# Redesigning a minibinder against a dioxygenase ferredoxin

The target was the ferredoxin subunit of biphenyl 2,3-dioxygenase from Hyphomicrobiales.

Target sequence: MARVDVCKTSDVDEGTALRVENGDLLLAVFNLNGAFYVTDDTCTHGPGSLSEGPIIGDTVECDFHNGVFNIKTGEVVEPPCMIPVKTYPTAIDGDTVYIEV

Starting binder sequence: SRERRIEDKYDELIDAARDAIRNGRDNEAYLRRVRRAIEELMEVLGVRSLEDIERKADEAYRNGDYRLYKYYMDLYYLYAYFMQ

Co-folded model of the target and the binder:
């Protein structure tokens, strides 16, 4: 597994998300009550962006197709999306959010 | 109206898909309900295949009918998942 630095903890306010592009990765970084979670940004059912969608509790709604995913697990909560979104092991080193790929 | 019939069948499909997510997608009763809802929405929309659905989605998008486009695209992905 390889470490990929994604952003600073200060880049993502509590209750919000940030889209981060890193090489071939297009990621959504979520700050939920000071804990950071990272998923793929692209909805599994099309061009929607998870980082641009509304966050309700531990869930995010795709901004185009209205499917809902659990941010922590990537599991589908509401259709029309039926395929889980990929999540990444996420950790903090100082003020840096990083993932393992 | 035709628009109301489309909306009603779309809502039935979403409800069926939600129940399948919650209760197990390999349960025959839930799968049968989803498949029936797909077929009924296809009938109201006048499409017979994934290729038909995709073509109609493209047409709706070009015409600026983004609500209809959404119905076709959601149907496309649900069909591909449940009907293979």
């Amino acid at each position: 597994m390889a470490r990929v630095d994604v952003c600073k903890t200060s880049d993502v306010d509590e209750g919000t998300a940030l889209r981060v592009e890193n090489g071939d990765l297009l990621l959504a970084v979520f700050n939920l009550n000071g804990a950071f979670y990272v998923t793929d940004d692209t909805c599994t059912h099309g061009p929607g962006s998870l980082s641009e969608g509304p966050i309700i509790g531990d869930t995010v709604e795709c901004d185009f197709h209205n499917g809902v995913f659990n941010i922590k697990t990537g599991e589908v909560v509401e259709p029309p999306c039926m395929i889980p979104v990929k999540t990444y092991p996420t950790a903090i080193d100082g003020d840096t959010v990083y993932i393992e790929v | 109206s035709r628009e109301r019939r489309i909306e009603d069948k779309y809502d039935e499909l979403i409800d069926a898909a939600r129940d399948a997510i919650r209760n197990g997608r390999d349960n025959e009763a839930y799968l049968r309900r989803v498949r029936r809802a797909i077929e009924e929405l296809m009938e109201v929309l006048g499409v017979r295949s994934l290729e038909d659905i995709e073509r109609k989605a493209d047409e709706a998008y070009r015409n600026g009918d983004y609500r209809l486009y959404k119905y076709y695209m959601d149907l496309y992905y649900l069909y591909a998942y449940f009907m293979q």

All structures and binding effects were predicted by computation, not measured.

## Variant 1: A17Y + Y77F

With A17Y + Y77F applied, predicted binding fell below that of the starting design, which served as the reference. Binder A17, in helix 1, had rested against target P79, while Y77, in helix 4, had packed on target H45 and hydrogen-bonded to its backbone. The variant could not be placed reliably on the target. Crowding by the new tyrosine or loss of the old hydroxyl might have been responsible.

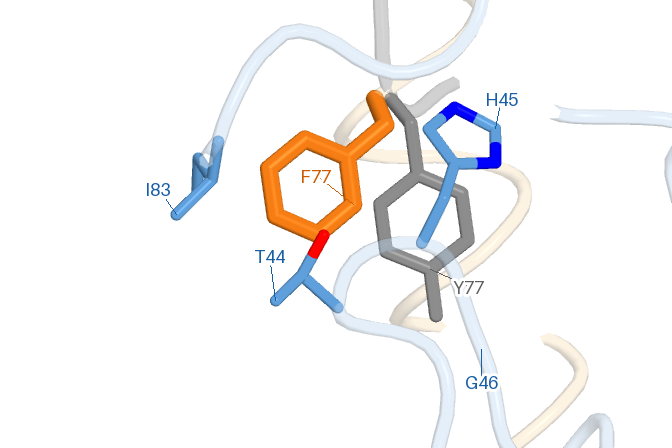
Y77F is shown with target T44, H45, G46 and I83, with the old side chain gray, the new one orange and target residues blue. Only one of the repeated predictions is pictured each time, with dashes for its possible hydrogen bonds; the text follows the consensus of the predictions, so the two can differ.

## Variant 2: R25G + A80K

Edited by R25G + A80K, the binder was predicted to bind less strongly. Its loop residue R25 had lain against target M82 and hydrogen-bonded to that residue's backbone, whereas A80 had made no steady contact. No dependable pose emerged, plausibly because glycine has no side chain to do either of arginine's jobs.

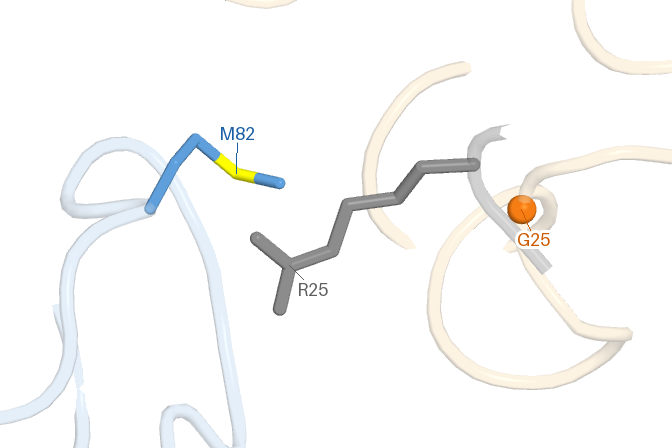
R25G is shown beside target M82.

## Variant 3: I21A + R25L

The predicted change in binding for I21A + R25L was a decrease. Binder I21 had nestled among target V76, E78, P79 and M82. Alanine would fill less of that space, and leucine's side chain could not replace the hydrogen bond from binder R25. The new contacts were too uncertain to confirm either explanation.

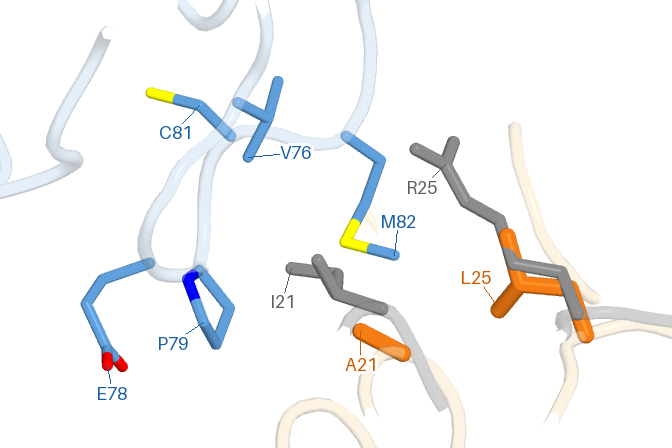
I21A + R25L is shown with target V76, E78, P79, C81 and M82.

## Variant 4: R18N + R25K

With R18N + R25K applied, modelled binding was reduced. Binder R18 had formed a salt bridge with target E78 and packed against E78 and P79. Asparagine is shorter and uncharged, while lysine at 25 keeps the charge but loses arginine's broad hydrogen-bonding group. Either could have contributed, and the binder's placement was unresolved.

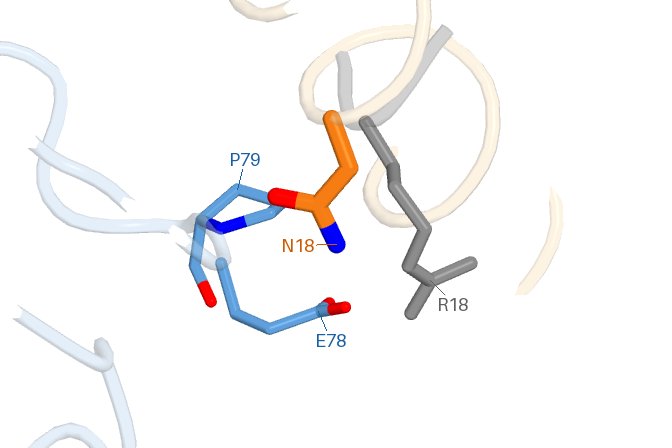
R18N is shown near target E78 and P79, with the variant overlaid on the reference pose.

## Variant 5: D74M + Y81F

A binder carrying D74M + Y81F was expected to bind more weakly. Its D74 had hydrogen-bonded to target H65 and touched P80, and its Y81 had covered target M82 and I83. Both substitutions removed polar groups from helix 4. Losing the bond to the histidine was a plausible cost, though there was no trustworthy pose to check.

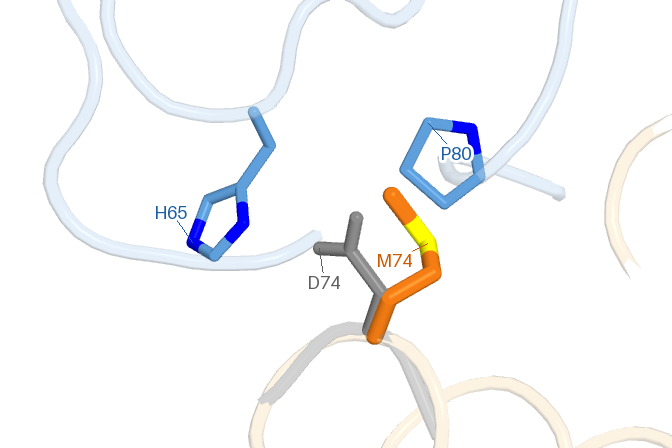
D74M is shown near target H65 and P80, with the variant overlaid on the reference pose.

## Variant 6: R18D + Y69L

For R18D + Y69L, the computed effect was a decrease in binding. Aspartate put a negative charge where binder R18 had paired with the negative target E78, inviting repulsion. Leucine removed the aromatic ring that binder Y69 had set against target F64. The variant had no well-defined placement, and the starting design remained the reference.

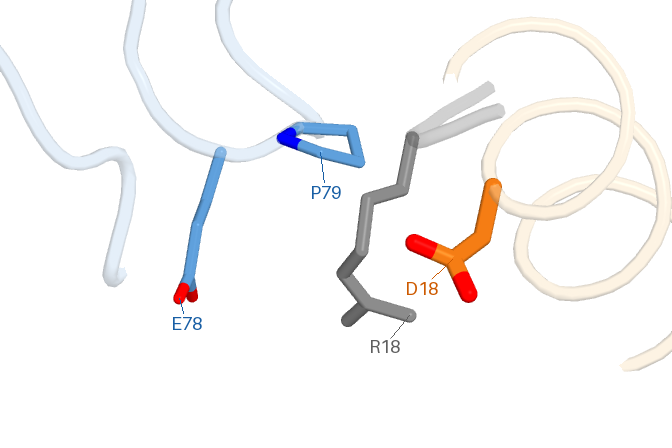
R18D is shown with target E78 and P79.

## Variant 7: R22Y + F82I

With R22Y + F82I applied, predicted binding was roughly maintained. Binder position 22 traded a salt bridge with target E78 for hydrogen bonds to E78 and the V77 backbone. Binder I82 touched target M82, as phenylalanine had.

Elsewhere, binder I14 gained packing on target P79, and binder K70 and D74 gained hydrogen bonds to the target's H65 backbone and H45, respectively. Binder R18 stopped packing on target E78, and binder Y77 lost its bond to the target's H45 backbone. Gains and losses apparently balanced, and the reference was unchanged.

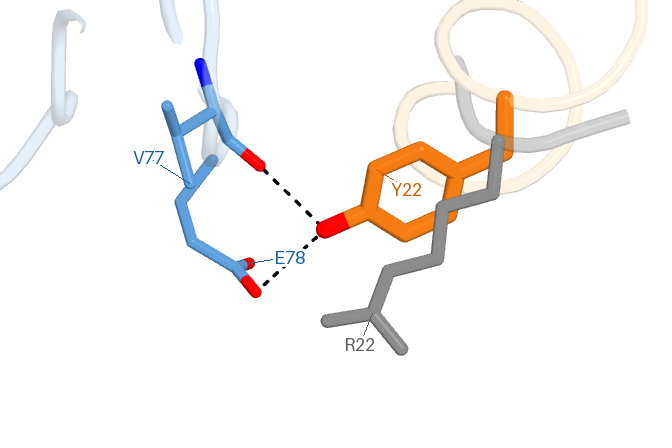
R22Y is shown beside target V77 and E78.

## Variant 8: A17L + L41F + D52E + M73D

Edited by A17L + L41F + D52E + M73D, the binder was predicted to bind more strongly and became the reference. Its L17 reached target M82 as well as P79, extending the nonpolar contact. Binder M73 had only grazed target H65, but D73 packed against it and formed a hydrogen bond, a natural role for a carboxylate beside histidine.

Binder positions 41 and 52 made no steady target contact before or after. The gain came even though binder Y77 lost its bond to the target's H45 backbone and binder L78 left target P80 and M82. Positions 17 and 73 offered the likeliest explanation, but neither was tested alone.

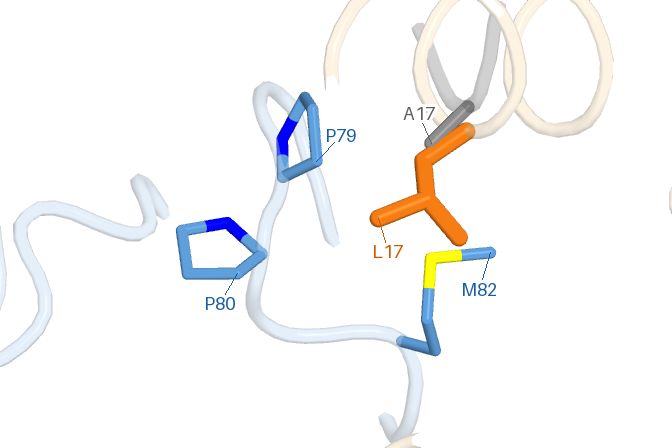
A17L is shown with target P79, P80 and M82.

## Variant 9: I14F + R18I

The predicted change for I14F + R18I was a large decrease in binding. In the new reference, binder I14 lay against target P79 and P80, where phenylalanine may have been too bulky. Isoleucine at 18 could not preserve the salt bridge to target E78. No credible bound arrangement was found.

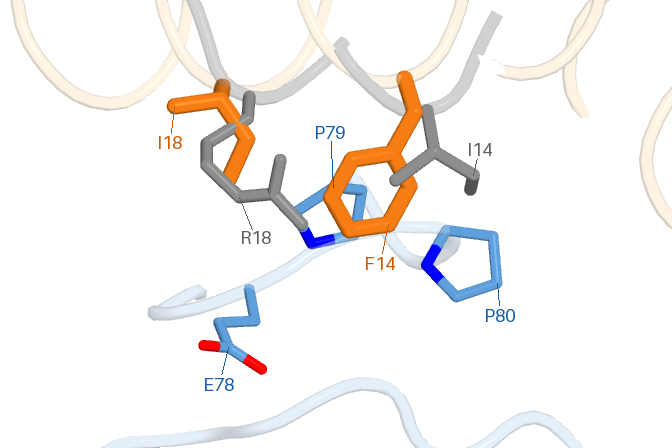
I14F + R18I is shown with target E78, P79 and P80.

## Variant 10: I14L + D74N

With I14L + D74N applied, modelled binding was enhanced, and both substitutions entered the reference. Binder L14 kept the packing on target P79 and P80. Like the aspartate before it, binder N74 hydrogen-bonded to target H45 and touched P80. Its bond to target H65 now involved backbone, and it also packed on that histidine, so a negative charge seemed unnecessary here.

New packing also joined binder L17 to target P80, binder K70 to target F64, and binder L78 to target H45. Together, the two conservative substitutions may have let the helices settle more snugly.

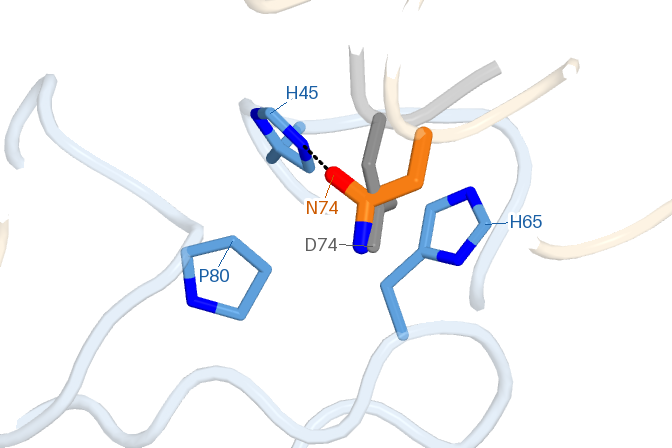
D74N is shown with target H45, H65 and P80.

## Variant 11: I21L + R25Q + N74H + Y81V

A binder carrying I21L + R25Q + N74H + Y81V was expected to bind far less strongly. Its I21, R25 and Y81 had all touched target M82, while its N74 had bridged target H45 and H65. Reshaping or shrinking the first three and putting a ring at 74 probably disturbed both patches, but without a reliable pose the effects could not be traced.

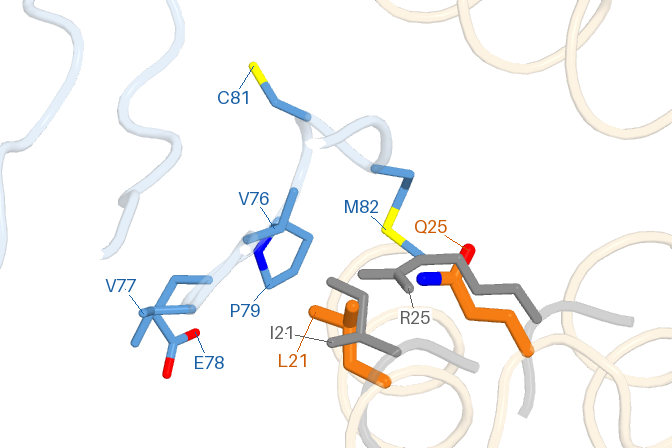
I21L + R25Q is shown with target V76, V77, E78, P79, C81 and M82.

## Variant 12: R25L + L78M

For R25L + L78M, the computed effect was a steep drop in binding. Binder L78 had leaned on target H45, and the more flexible methionine might have fitted less well, although the new geometry was uncertain. Leucine at 25 again removed the side chain that bonded to the target's M82 backbone. Every replacement of R25 had accompanied a loss, which suggested that arginine mattered.

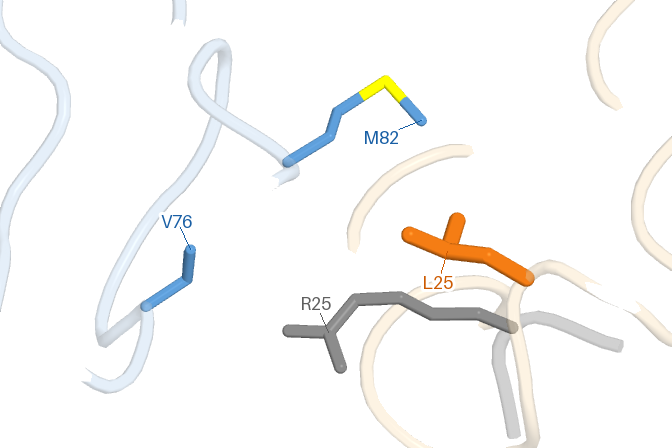
R25L is shown near target V76 and M82.

## Variant 13: Y77Q + L78S

With Y77Q + L78S applied, predicted binding was greatly reduced. Binder Y77 had covered target H45 and G46, with binder L78 also against H45. Smaller, polar side chains would probably leave this target loop poorly covered, consistent with the lack of a convincing pose.

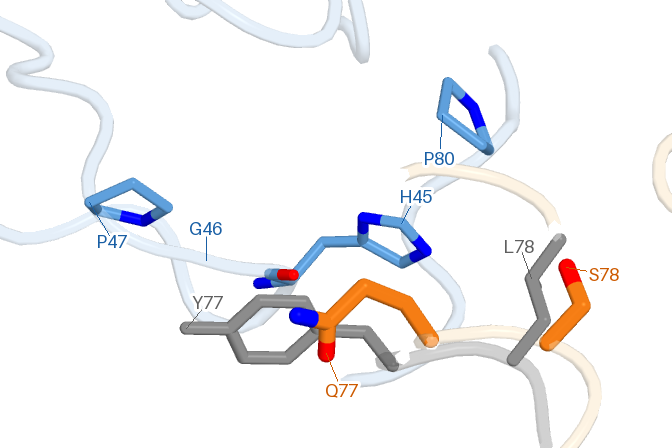
Y77Q + L78S is shown with target H45, G46, P47 and P80.

## Variant 14: R18F + Y81L

Edited by R18F + Y81L, the binder was predicted to bind much more weakly. Phenylalanine could not reproduce the salt bridge from binder R18 to target E78, and leucine lacked the broad ring that binder Y81 had laid over target M82 and I83. The complex was poorly defined. Hydrophobicity alone did not appear sufficient for this pair of positions.

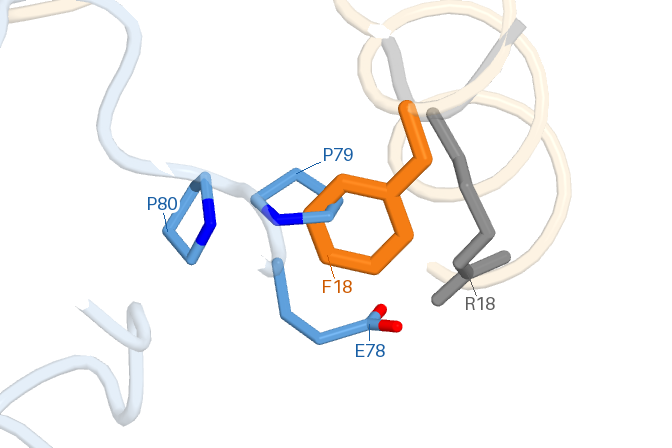
R18F is shown near target E78, P79 and P80, with the variant overlaid on the reference pose.

## Variant 15: A20V + A80K

The predicted change in binding for A20V + A80K was an increase, and this variant became the reference. Binder A20 had made no steady contact, but valine reached target M82, plausibly burying more of that nonpolar side chain. Binder position 80 still had no regular partner. A80K had also appeared in variant 2, so its tolerance here pointed toward R25G as the earlier problem, albeit in a different background.

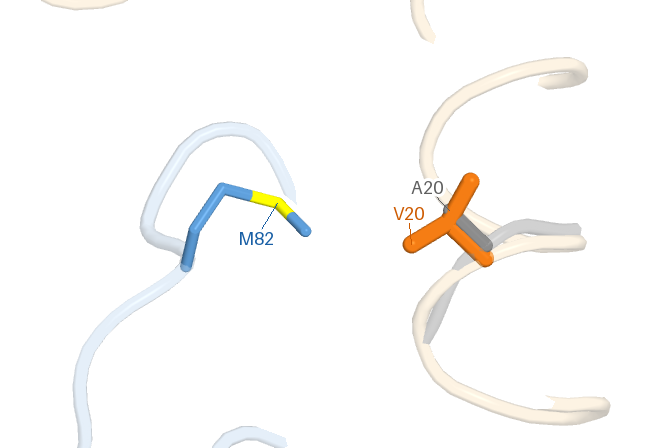
A20V is shown beside target M82.

## Variant 16: L17F + K70R

With L17F + K70R applied, modelled binding fell sharply. Binder L17 had fitted against target P79, P80 and M82, and binder K70 against target F64. The new contacts could not be established. Both aromatic residues tried at 17 had accompanied losses, suggesting limited room, although arginine's larger head group at 70 could also have interfered.

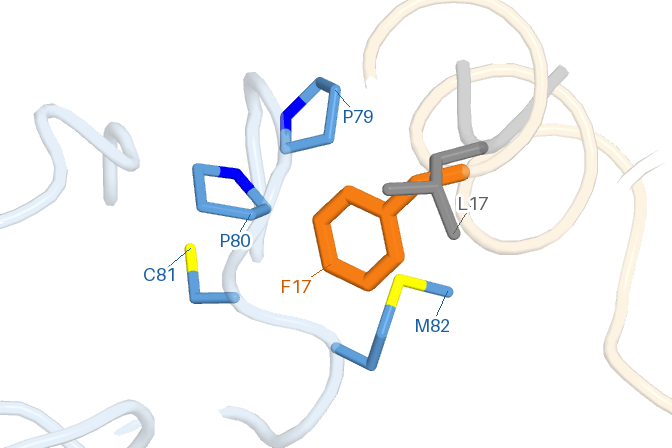
L17F is shown near target P79, P80, C81 and M82, with the variant overlaid on the reference pose.

## Variant 17: V34A + Y61E

A binder carrying V34A + Y61E was predicted to bind far more strongly and became the reference. Neither binder position, in helices 2 and 3 respectively, made steady target contact before or after. Binder K70 gained packing on target H65, but the contacts did not explain so large a gain. An indirect effect on the binder's fold was possible.

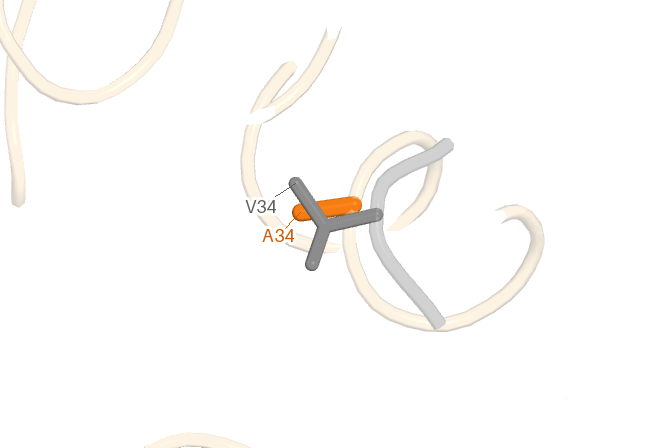
V34A is shown, with no target residue near enough to draw.

## What the target wanted from a binder

Variant 17 was the best overall, with a confidently modelled interface and far better predicted binding than the start. It carried I14L + A17L + A20V + V34A + L41F + D52E + Y61E + M73D + D74N + A80K.

Final binder sequence: SRERRIEDKYDELLDALRDVIRNGRDNEAYLRRARRAIEEFMEVLGVRSLEEIERKADEAERNGDYRLYKYYDNLYYLYKYFMQ

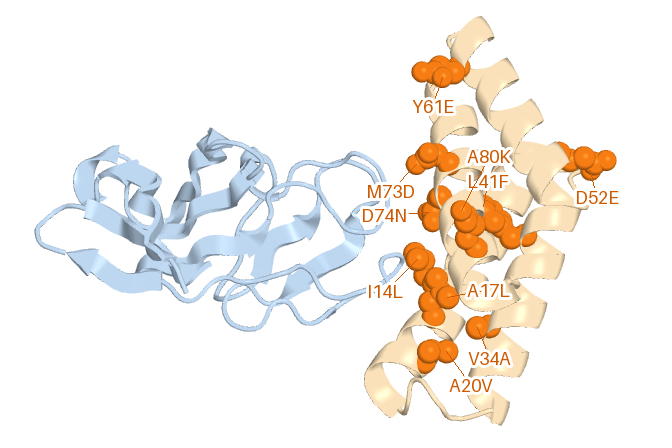
The final complex is shown with the target pale blue, the binder pale orange and side chains that differ from the start as orange spheres.

Against the target loop bearing V76, P79, P80 and M82, the predictions favored medium-sized aliphatic side chains: binder L14, L17, V20 and I21. Beside these, they favored keeping binder R18 for target E78 and binder R25 for the target's M82 backbone.

On helix 4, they favored short hydrogen-bonding residues, with D73 facing target H65 and N74 linking target H45 and H65. Larger binder side chains supplied the surrounding packing: Y69 and K70 on target F64, Y77 and L78 on target H45, and Y81 and F82 on target M82. Binder positions 22 and 82 tolerated a joint change, and positions outside the interface were worth exploring.

The predictions argued against aromatic rings at binder positions 14 and 17, replacing R18 or R25, methionine or histidine at 74, and trimming the packing residues at 21, 77, 78 and 81. Because substitutions always came in groups, each of these preferences remained an inference.